# Antibody substitutions against a Bifidobacteriaceae HMA domain-containing protein

Target, an HMA domain-containing protein from Bifidobacteriaceae: MNTATLKLDTLTCPSCMLKIEAAARNVPGVDQDTVHVSFANSKVTFRFDEDLTDAQTVAHAIEKVGYPVLSTRTAAQR

Starting antibody Fv, numbered sequentially along each chain: VH: EVQLLESGGGLVRPGGSLRLSCAASEFTLSVYRMVWVRQAPGKGLEWVSAIIQNSGYTYYADSVKSRFTISRDNSKNTLYLQMNSLRAEDTAVYYCARDDYRRGQPFDLWGRGTLVTVSS VL: QSVLTQPPSVSAAPGQKVAVSCSGSSSNIGLLVVSWYQQLPGTAPKLLIYDNKRASSGIPDRFSGSKSGTSATLGITGLQTGDEADYYCGTFDLSLNADVFGGGTRLTVL

A model of the two together, with the target as the first chain:
């Protein structure tokens, strides 16, 4: 599994975290228990199976519910 | 004033085409998720299509997929809906709406709507 | 068929209260927050409630929202004749990747 960090546009709505978390957890291949939204840092982090998905697919899922993703970063997990 | 204004509705025969426009005033359209929602006469609201902010990824209701195309022109601050192969069931008032994601308020701004009538 | 189910109509006398229900599923209301829209006769919908809160301070506090499980409720107290409208619930559905609405509820103030 790899780890991804998505940088979002500045979050000003704490209840928005629920929608972002649900969108990320809904993507097949995302480790649902590792999805974390940092309201203060406007970032989302998660682990994922690189055979099933990638950071861009999760970014699109978050954007479909209305939250811009400004950048993605992926790191290998050992 | 912050507003959306639709235009381009009218009467068209089945199989015809129309392009709807939605002009945004006093805000930048491309930084919002924008949608088209329609309402057939005497019926409820039906989501039609969306274009996401920045990247411009588009997606559609199954009922209109492949026949309708949502787009935007950032230089004109205008959203479009190209409707092809129109059917009688596409008859509706078409609204554009914006998703204010920063406040967590979906569809906080609606246009007044434009009527599309598809009949023989 | 609407993805979200609402009663077609509700009614009550001026000054009374009503509740408008909205029934969904685990792919929409069960995971995500609900919005409510008011559509006055001949006008566009207006965002009334999001995440059980009034969308703005201009919306009277007699409008309220609540959610339990896969269902949501719009509450209106102190009914006035100006409240006669169609009311729609809405949310995003993660299975459909689409915004979904209820069929609408017509409120009549008798």
């Amino acid at each position: 599994m790899n780890t991804a960090t998505l940088k979002l546009d500045t979050l000003t709505c704490p209840s928005c975290m629920l929608k972002i978390e649900a969108a990320a957890r809904n993507v097949p291949g995302v480790d649902q228990d590792t999805v974390h939204v940092s309201f203060a840092n406007s970032k989302v982090t998660f682990r994922f199976d690189e055979d099933l998905t990638d950071a861009q697919t999760v970014a699109h899922a978050i954007e479909k519910v209305g939250y811009p993703v400004l950048s993605t970063r992926t790191a290998a997990q050992r | 004033e912050v507003q959306l204004l639709e235009s381009g509705g009218g009467l068209v025969r089945p199989g015809g085409s129309l392009r709807l426009s939605c002009a945004a005033s006093e805000f930048t359209l491309s930084v919002y998720r924008m949608v088209w929602v329609r309402q057939a006469p005497g019926k409820g609201l039906e989501w039609v299509s969306a274009i996401i902010q920045n990247s411009g990824y588009t997606y559609y209701a199954d009922s209109v997929k492949s026949r309708f195309t949502i787009s935007r022109d950032n230089s004109k601050n205008t959203l479009y809906l190209q409707m092809n192969s129109l059917r009688a069931e596409d008859t509706a008032v078409y609204y554009c709406a914006r998703d204010d994601y920063r406040r967590g308020q979906p569809f906080d701004l609606w246009g007044r709507g434009t009527l599309v009538t598809v009949s023989s | 068929q609407s993805v979200l189910t609402q009663p077609p109509s509700v009614s009550a006398a001026p000054g009374q209260k009503v509740a408008v229900s909205c029934s969904g599923s685990s792919s929409n209301i069960g995971l995500l927050v609900v919005s409510w829209y008011q559509q006055l006769p001949g006008t566009a919908p207006k965002l009334l409630i999001y995440d059980n809160k009034r969308a703005s301070s201009g919306i009277p506090d007699r409008f309220s929202g609540s959610k339990s499980g896969t269902s949501a409720t719009l509450g209106i107290t102190g009914l006035q004749t100006g409240d006669e409208a169609d009311y729609y619930c809405g949310t995003f559905d993660l299975s459909l990747n689409a915004d979904v609405f209820g069929g609408g509820t017509r409120l009549t103030v008798l």

All structures and effects were computed by comparing predicted interfaces, and none was measured.

## Trial 1

Heavy-chain valine 31 was changed to serine and arginine 102 to lysine. Val31 had no stable contact, while Arg102 formed a salt bridge with target Asp9 and a backbone hydrogen bond to target Thr12.

Predicted affinity was about the same, and the starting design remained the parent sequence. Lysine, also positive, kept both interactions, and Ser31 found no partner.

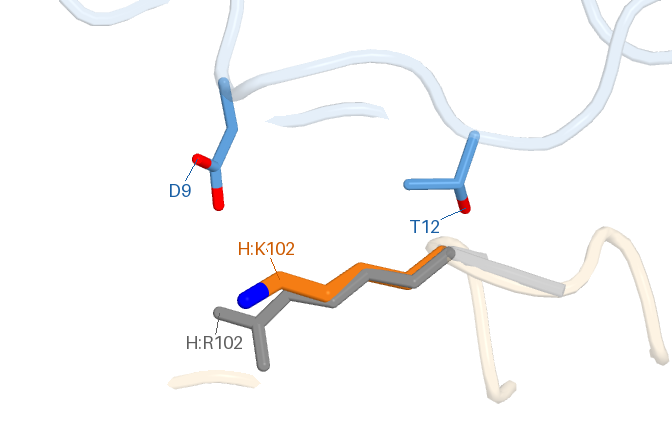
Heavy-chain arginine 102 (gray) to lysine (orange), with target Asp9 and Thr12 (blue). Only one of the repeated predictions is pictured each time, with dashes for its possible hydrogen bonds; the description keeps to bonds found in a majority of the models.

## Trial 2

Heavy-chain tyrosine 101 was changed to tryptophan. The tyrosine hydrogen-bonded to target Asp9 and lay against Asp9, Gly66, Tyr67 and Pro68.

The variant was predicted to bind worse and was dropped. It had no reliable placement; the larger ring, lacking the hydroxyl, may have fitted these loops poorly.

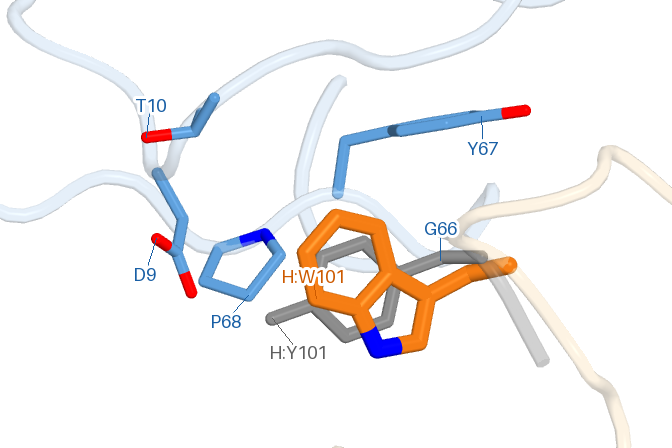
Heavy-chain tyrosine 101 to tryptophan, with target Asp9, Gly66, Tyr67 and Pro68.

## Trial 3

This trial combined heavy-chain glutamine 53 to lysine and asparagine 54 to glycine with light-chain leucine 31 to phenylalanine. Gln53 hydrogen-bonded to the target's Gly66 backbone and touched Pro68. Asn54 grazed target Pro68 and Leu70, and Leu31 grazed target Leu18.

Predicted affinity decreased sharply, so the parent sequence stayed. The complex was too uncertain to show which substitution mattered.

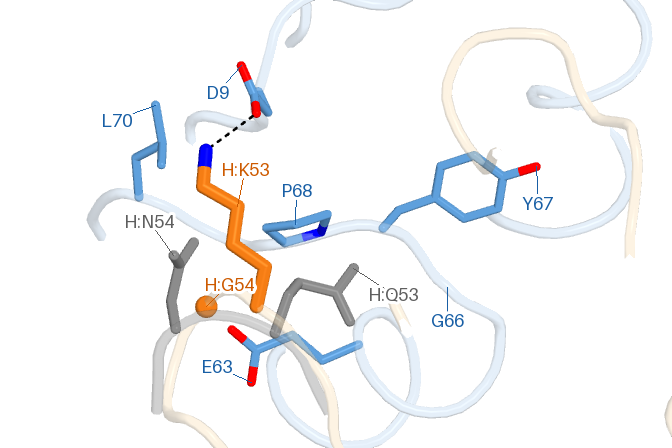
Heavy-chain glutamine 53 to lysine and asparagine 54 to glycine, with target Gly66, Pro68 and Leu70.

## Trial 4

Heavy-chain aspartate 99 to leucine and tyrosine 101 to arginine accompanied light-chain leucine 94 to serine. Asp99 brushed target Val65 and Gly66, and Tyr101 contacted the target loops around Asp9 and Tyr67. Leu94 packed against target Ala22 and Asn26, its backbone hydrogen-bonding to Asn26.

By the model, this variant was far less likely to bind, and it was discarded. No dependable structure emerged. Losing leucine's nonpolar packing was one possible cause.

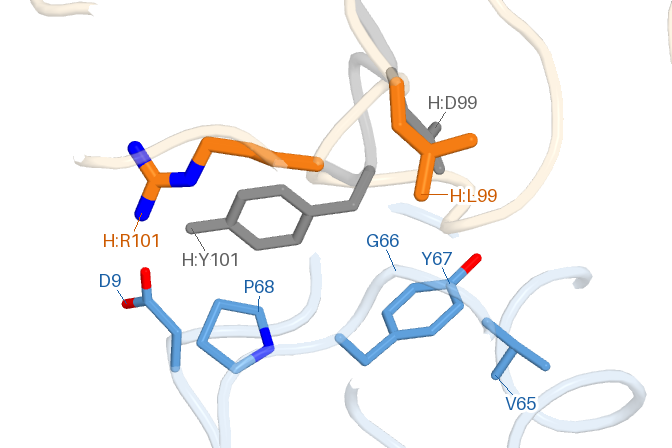
Heavy-chain tyrosine 101 to arginine and aspartate 99 to leucine, overlaid on the parent pose with target Asp9 and Val65 through Pro68.

## Trial 5

The heavy-chain substitutions were tyrosine 59 to leucine, arginine 102 to leucine and glycine 104 to serine. Tyr59 rested on target Lys64 and hydrogen-bonded to its backbone. Arg102 engaged target Asp9 and Thr12, while Gly104 skimmed target Cys13, Cys16 and Tyr67.

Predicted affinity was much lower, and none was kept. Although the binding mode was unresolved, both leucines removed polar groups, and serine may have crowded the glycine site.

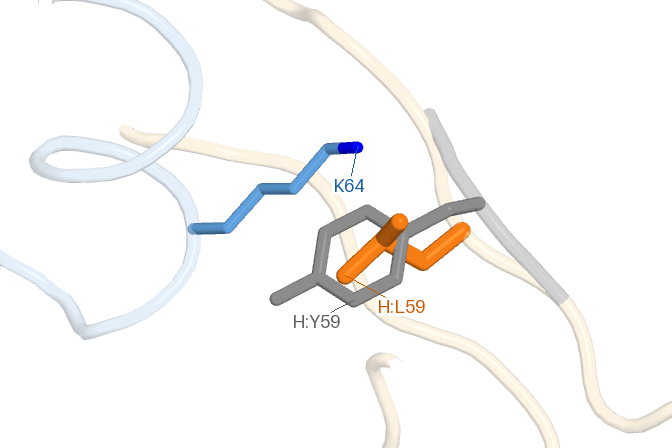
Heavy-chain tyrosine 59 to leucine, overlaid on the parent pose with target Lys64.

## Trial 6

Heavy-chain arginine 102 to alanine was paired with light-chain aspartate 51 to asparagine and asparagine 97 to glutamine. Arg102 bridged to target Asp9, Asp51 hydrogen-bonded to target Ser15, and Asn97 just reached target Lys64.

Predicted affinity hardly moved, leaving the parent sequence in place. Ala102 kept the backbone bond to Thr12 but lost the salt bridge, and Asn51 lost Ser15. Heavy-chain Arg33 also released target Lys64 and Gly66. New packing, of Gln97 on Lys64 and heavy-chain Tyr57 on target His60, may have compensated.

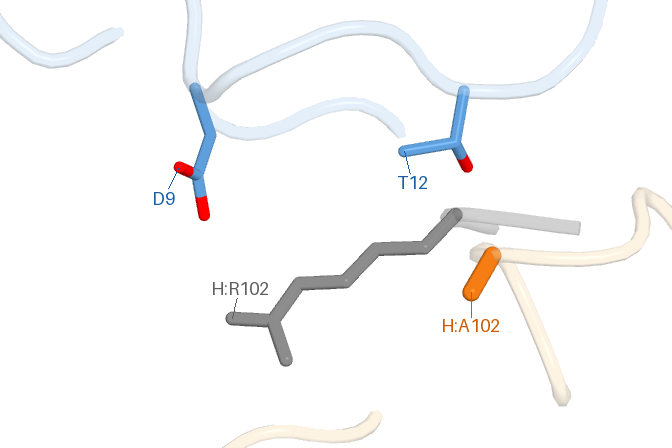
Heavy-chain arginine 102 to alanine, with target Asp9 and Thr12.

## Trial 7

Heavy-chain serine 55, in marginal contact with target Glu63, was changed to aspartate.

Predicted affinity increased, and this variant became the parent sequence. Asp55 hydrogen-bonded to target Gln56 and His60, while heavy-chain Asn54 gained hydrogen bonds to target Glu63 and the Val69 backbone. These apparently outweighed the repulsion between Asp55 and nearby Glu63.

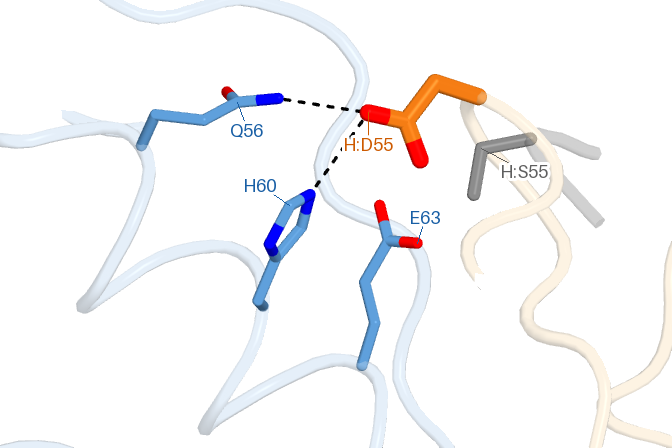
Heavy-chain serine 55 to aspartate, with target Gln56, His60 and Glu63.

## Trial 8

Heavy-chain arginine 33 was changed to phenylalanine and arginine 102 to lysine. Arg33 hydrogen-bonded to the target's Lys64 backbone and touched Lys64 and Gly66. Arg102 now made only its backbone bond to target Thr12.

The pair was predicted to bind far worse and was set aside. No trustworthy complex formed. Since Lys102 had been tolerated in trial 1, the likelier cause was Phe33, a rigid ring unable to donate that hydrogen bond.

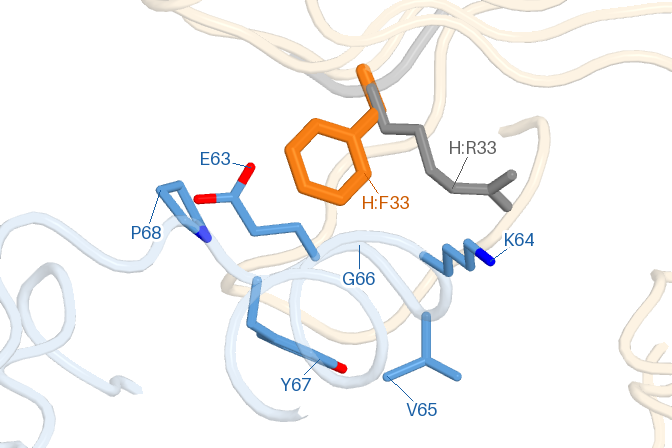
Heavy-chain arginine 33 to phenylalanine, overlaid on the parent pose with target Glu63 through Pro68.

## Trial 9

Heavy-chain tyrosine 57, which lay against target His60 and Lys64, was changed to phenylalanine.

The prediction was essentially unchanged, and the parent sequence was retained. Phe57 packed against the same residues, suggesting that the hydroxyl contributed little.

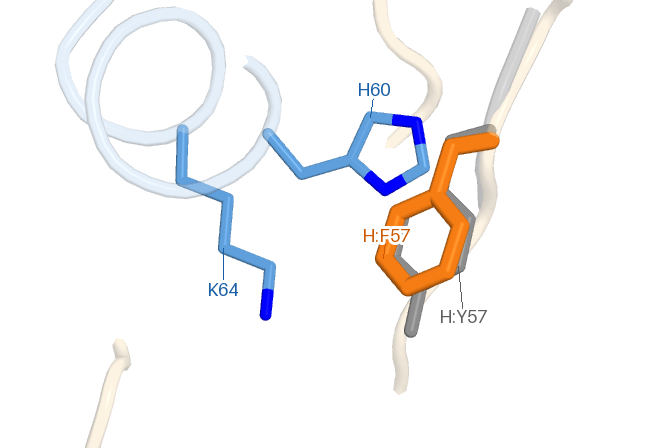
Heavy-chain tyrosine 57 to phenylalanine, with target His60 and Lys64.

## Trial 10

Heavy-chain aspartate 55 to proline and tyrosine 59 to arginine joined light-chain phenylalanine 92 to tyrosine. Asp55 bonded to target Gln56 and His60, Tyr59 engaged target Lys64, and Phe92 covered target Lys64 and Val65.

Predicted affinity decreased steeply, and the set was rejected. The pose was uncertain, but proline could not supply aspartate's hydrogen bonds, and arginine may have repelled Lys64.

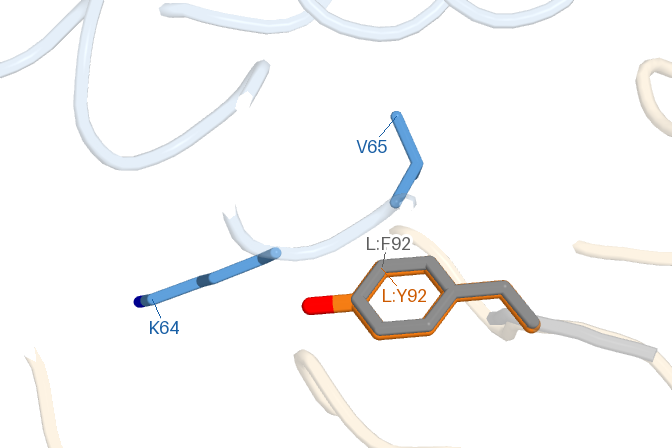
Light-chain phenylalanine 92 to tyrosine, overlaid on the parent pose with target Lys64 and Val65.

## Trial 11

Heavy-chain tyrosine 101 was changed to arginine and light-chain valine 33 to alanine. Tyr101 hydrogen-bonded to target Asp9 and touched Asp9, Tyr67 and Pro68. Val33 had no lasting contact.

By the model, the variant was more likely to bind, and it became the parent sequence. Arg101 touched only Pro68, and heavy-chain Arg33 lost its hold on target Lys64 and Gly66. However, light-chain Ala33, Leu31 and Leu32 gained packing on target Lys19, Ala22 and Val65, respectively, and heavy-chain Gln53 bonded to target Glu63. The antibody seemed to settle toward the helices, though neither substitution could be credited alone.

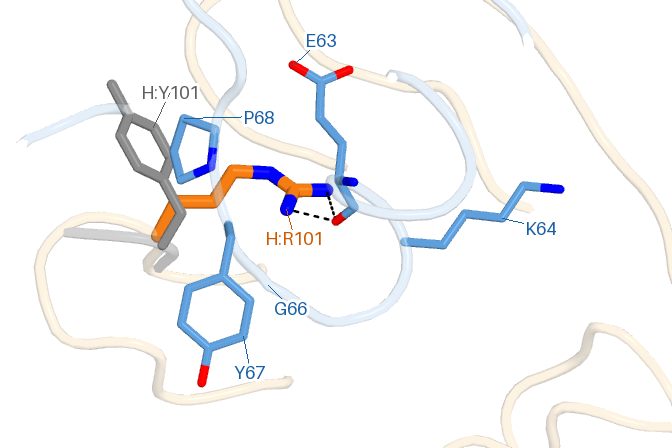
Heavy-chain tyrosine 101 to arginine, with the old binder overlaid on the new pose beside target Glu63, Lys64 and Gly66 through Pro68.

## Trial 12

This trial changed heavy-chain tyrosine 57 to tryptophan and light-chain leucine 94 to methionine. Tyr57 touched target His60, and Leu94 sat against target Ala22 and Asn26.

Predicted affinity was far lower, so neither was adopted. The model could not place the variant reliably. Both replacements were hydrophobic, hinting that shape mattered at one or both sites.

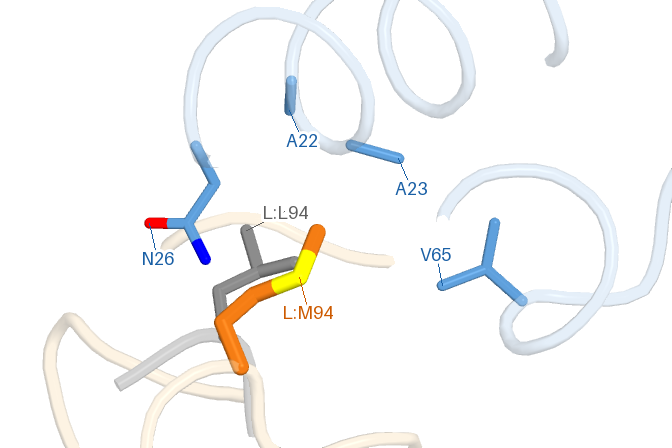
Light-chain leucine 94 to methionine, with target Ala22, Ala23, Asn26 and Val65.

## Trial 13

Heavy-chain isoleucine 52 to leucine and tyrosine 57 to phenylalanine came with light-chain asparagine 97 to aspartate. Ile52 touched target Glu63, Tyr57 touched target His60, and Asn97 hydrogen-bonded to target Lys64.

The combination was predicted to bind better and became the parent sequence. Leu52 spanned His60, Glu63 and Lys64, Phe57 covered His60 and Lys64, and Asp97 formed a salt bridge with Lys64. Enclosing the lysine's nonpolar stem while pairing its charge probably helped. Phe57 alone had been neutral earlier, pointing toward Leu52, Asp97 or the combination.

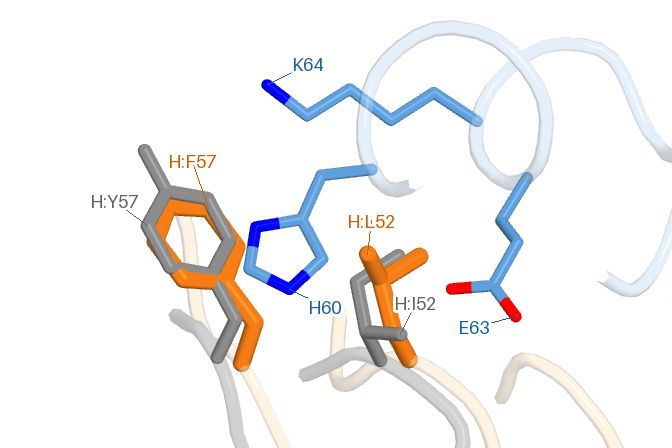
Heavy-chain isoleucine 52 to leucine and tyrosine 57 to phenylalanine, with target His60, Glu63 and Lys64.

## Trial 14

The substitutions were heavy-chain phenylalanine 57 to tyrosine and tyrosine 59 to alanine, and light-chain leucine 94 to aspartate. Both rings flanked target Lys64, while Leu94 contacted target Ala22, Ala23 and Asn26.

Predicted affinity decreased greatly, and the parent sequence stood. No credible pose resulted. Tyr57 had been tolerated before, so removing the ring at 59 or placing a charge against the alanines was the more plausible cause.

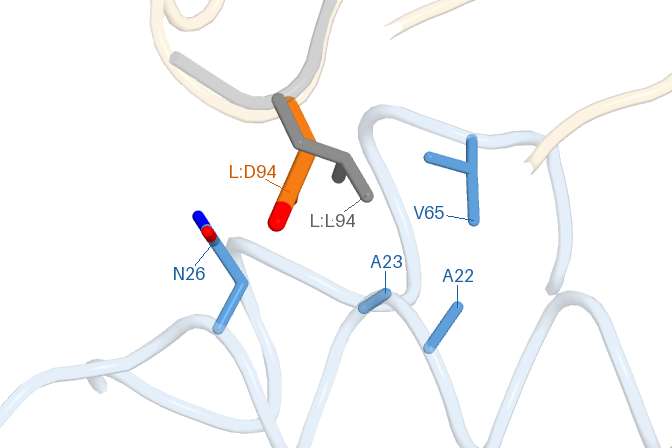
Light-chain leucine 94 to aspartate, overlaid on the parent pose with target Ala22, Ala23, Asn26 and Val65.

## Trial 15

Heavy-chain arginine 102, now without a stable contact, was changed to threonine. Light-chain leucine 94, on target Ala22, Ala23 and Asn26, was changed to histidine.

This variant was predicted to bind much worse and was not kept. His94 lost Ala22 and the backbone bond to Asn26, and heavy-chain Phe57 slipped off target Lys64. With Thr102 also making no stable contact, the polar histidine was the likelier cause.

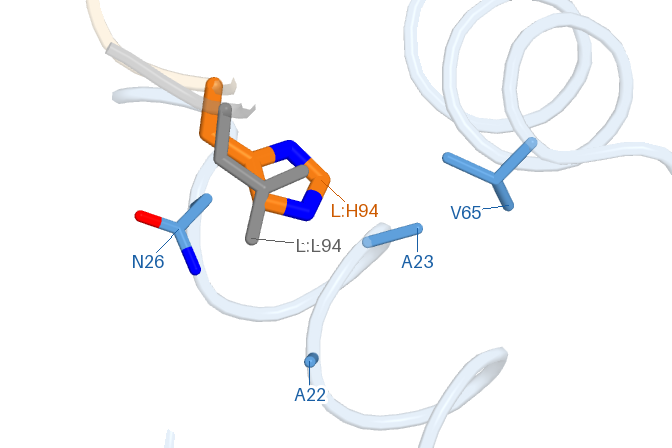
Light-chain leucine 94 to histidine, with target Ala22, Ala23, Asn26 and Val65.

## Trial 16

Heavy-chain leucine 52 was changed to tyrosine and arginine 101 to tyrosine. Leu52 packed against target His60, Glu63 and Lys64, and Arg101 against target Pro68.

By the model, binding was far less likely, and the parent sequence was retained. Tyr52 kept Glu63 but traded packing on His60 and Lys64 for hydrogen bonds to their backbones. Tyr101 touched target Gly66 and Pro68. These contacts did not clearly explain so large a loss.

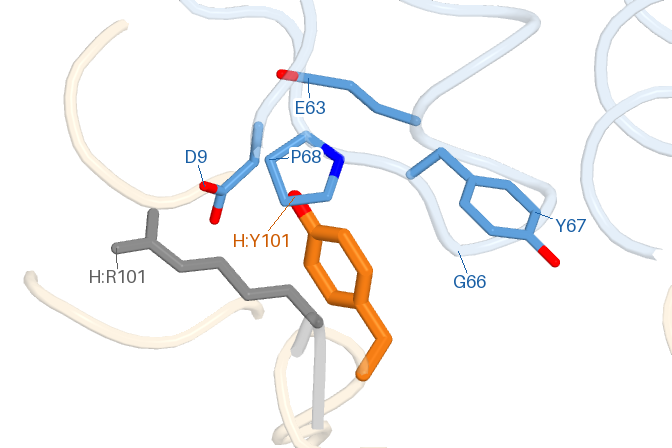
Heavy-chain arginine 101 to tyrosine, with target Asp9, Glu63, Gly66, Tyr67 and Pro68.

## Trial 17

Heavy-chain arginine 33 was changed to serine and tyrosine 59 to leucine. Arg33 only grazed target Glu63 and Lys64, whereas Tyr59 packed against Lys64.

Predicted affinity was much lower, and both were dropped. The complex was poorly defined. Losing the ring beside Lys64 may have mattered, as may an indirect role of Arg33.

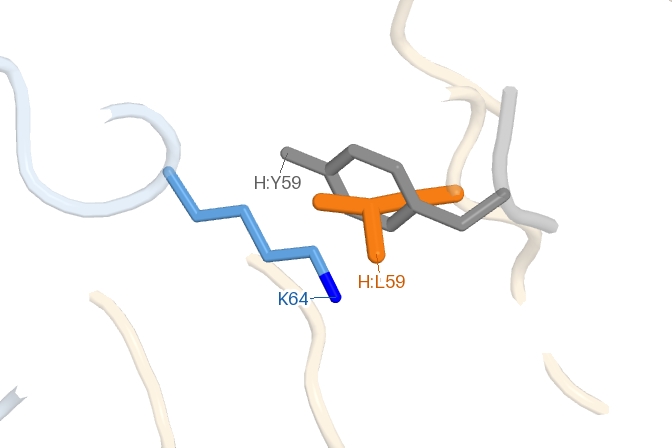
Heavy-chain tyrosine 59 to leucine, overlaid on the parent pose with target Lys64.

## The best design and what the target favors

The best design came from trial 13: VH: EVQLLESGGGLVRPGGSLRLSCAASEFTLSVYRMVWVRQAPGKGLEWVSAILQNDGFTYYADSVKSRFTISRDNSKNTLYLQMNSLRAEDTAVYYCARDDRRRGQPFDLWGRGTLVTVSS VL: QSVLTQPPSVSAAPGQKVAVSCSGSSSNIGLLAVSWYQQLPGTAPKLLIYDNKRASSGIPDRFSGSKSGTSATLGITGLQTGDEADYYCGTFDLSLDADVFGGGTRLTVL

It carried heavy-chain Leu52, Asp55, Phe57 and Arg101 and light-chain Ala33 and Asp97. Its interface was confidently modelled, and its predicted affinity was far higher than the starting design's.

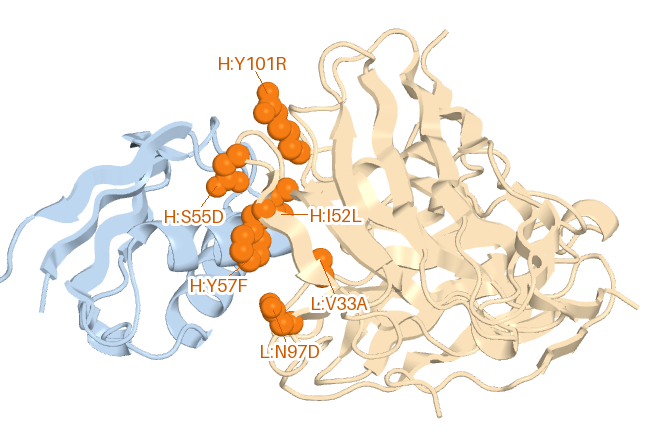
The final complex, with the target pale blue, the binder pale orange and side chains differing from the start as orange spheres.

The predictions favored surrounding target Lys64 with nonpolar surface from heavy-chain Leu52, Phe57 and Tyr59 and light-chain Phe92, and pairing its charge with light-chain Asp97. Target Gln56 and His60 suited a hydrogen-bond acceptor at heavy-chain 55, where aspartate was the only substitution to raise predicted affinity on its own.

On the other helix, target Ala22, Ala23 and Asn26 favored leucine at light-chain 94. Target Lys19 was met by nonpolar light-chain Leu32 and Ala33 and by a salt bridge from light-chain Asp51, which also bonded to target Ser15. Contacts with target Asp9 appeared dispensable.

The predictions argued against tryptophan at heavy-chain 101. They also disfavored every variant that replaced heavy-chain Arg33 or Tyr59 or light-chain Leu94, although those substitutions always came with others.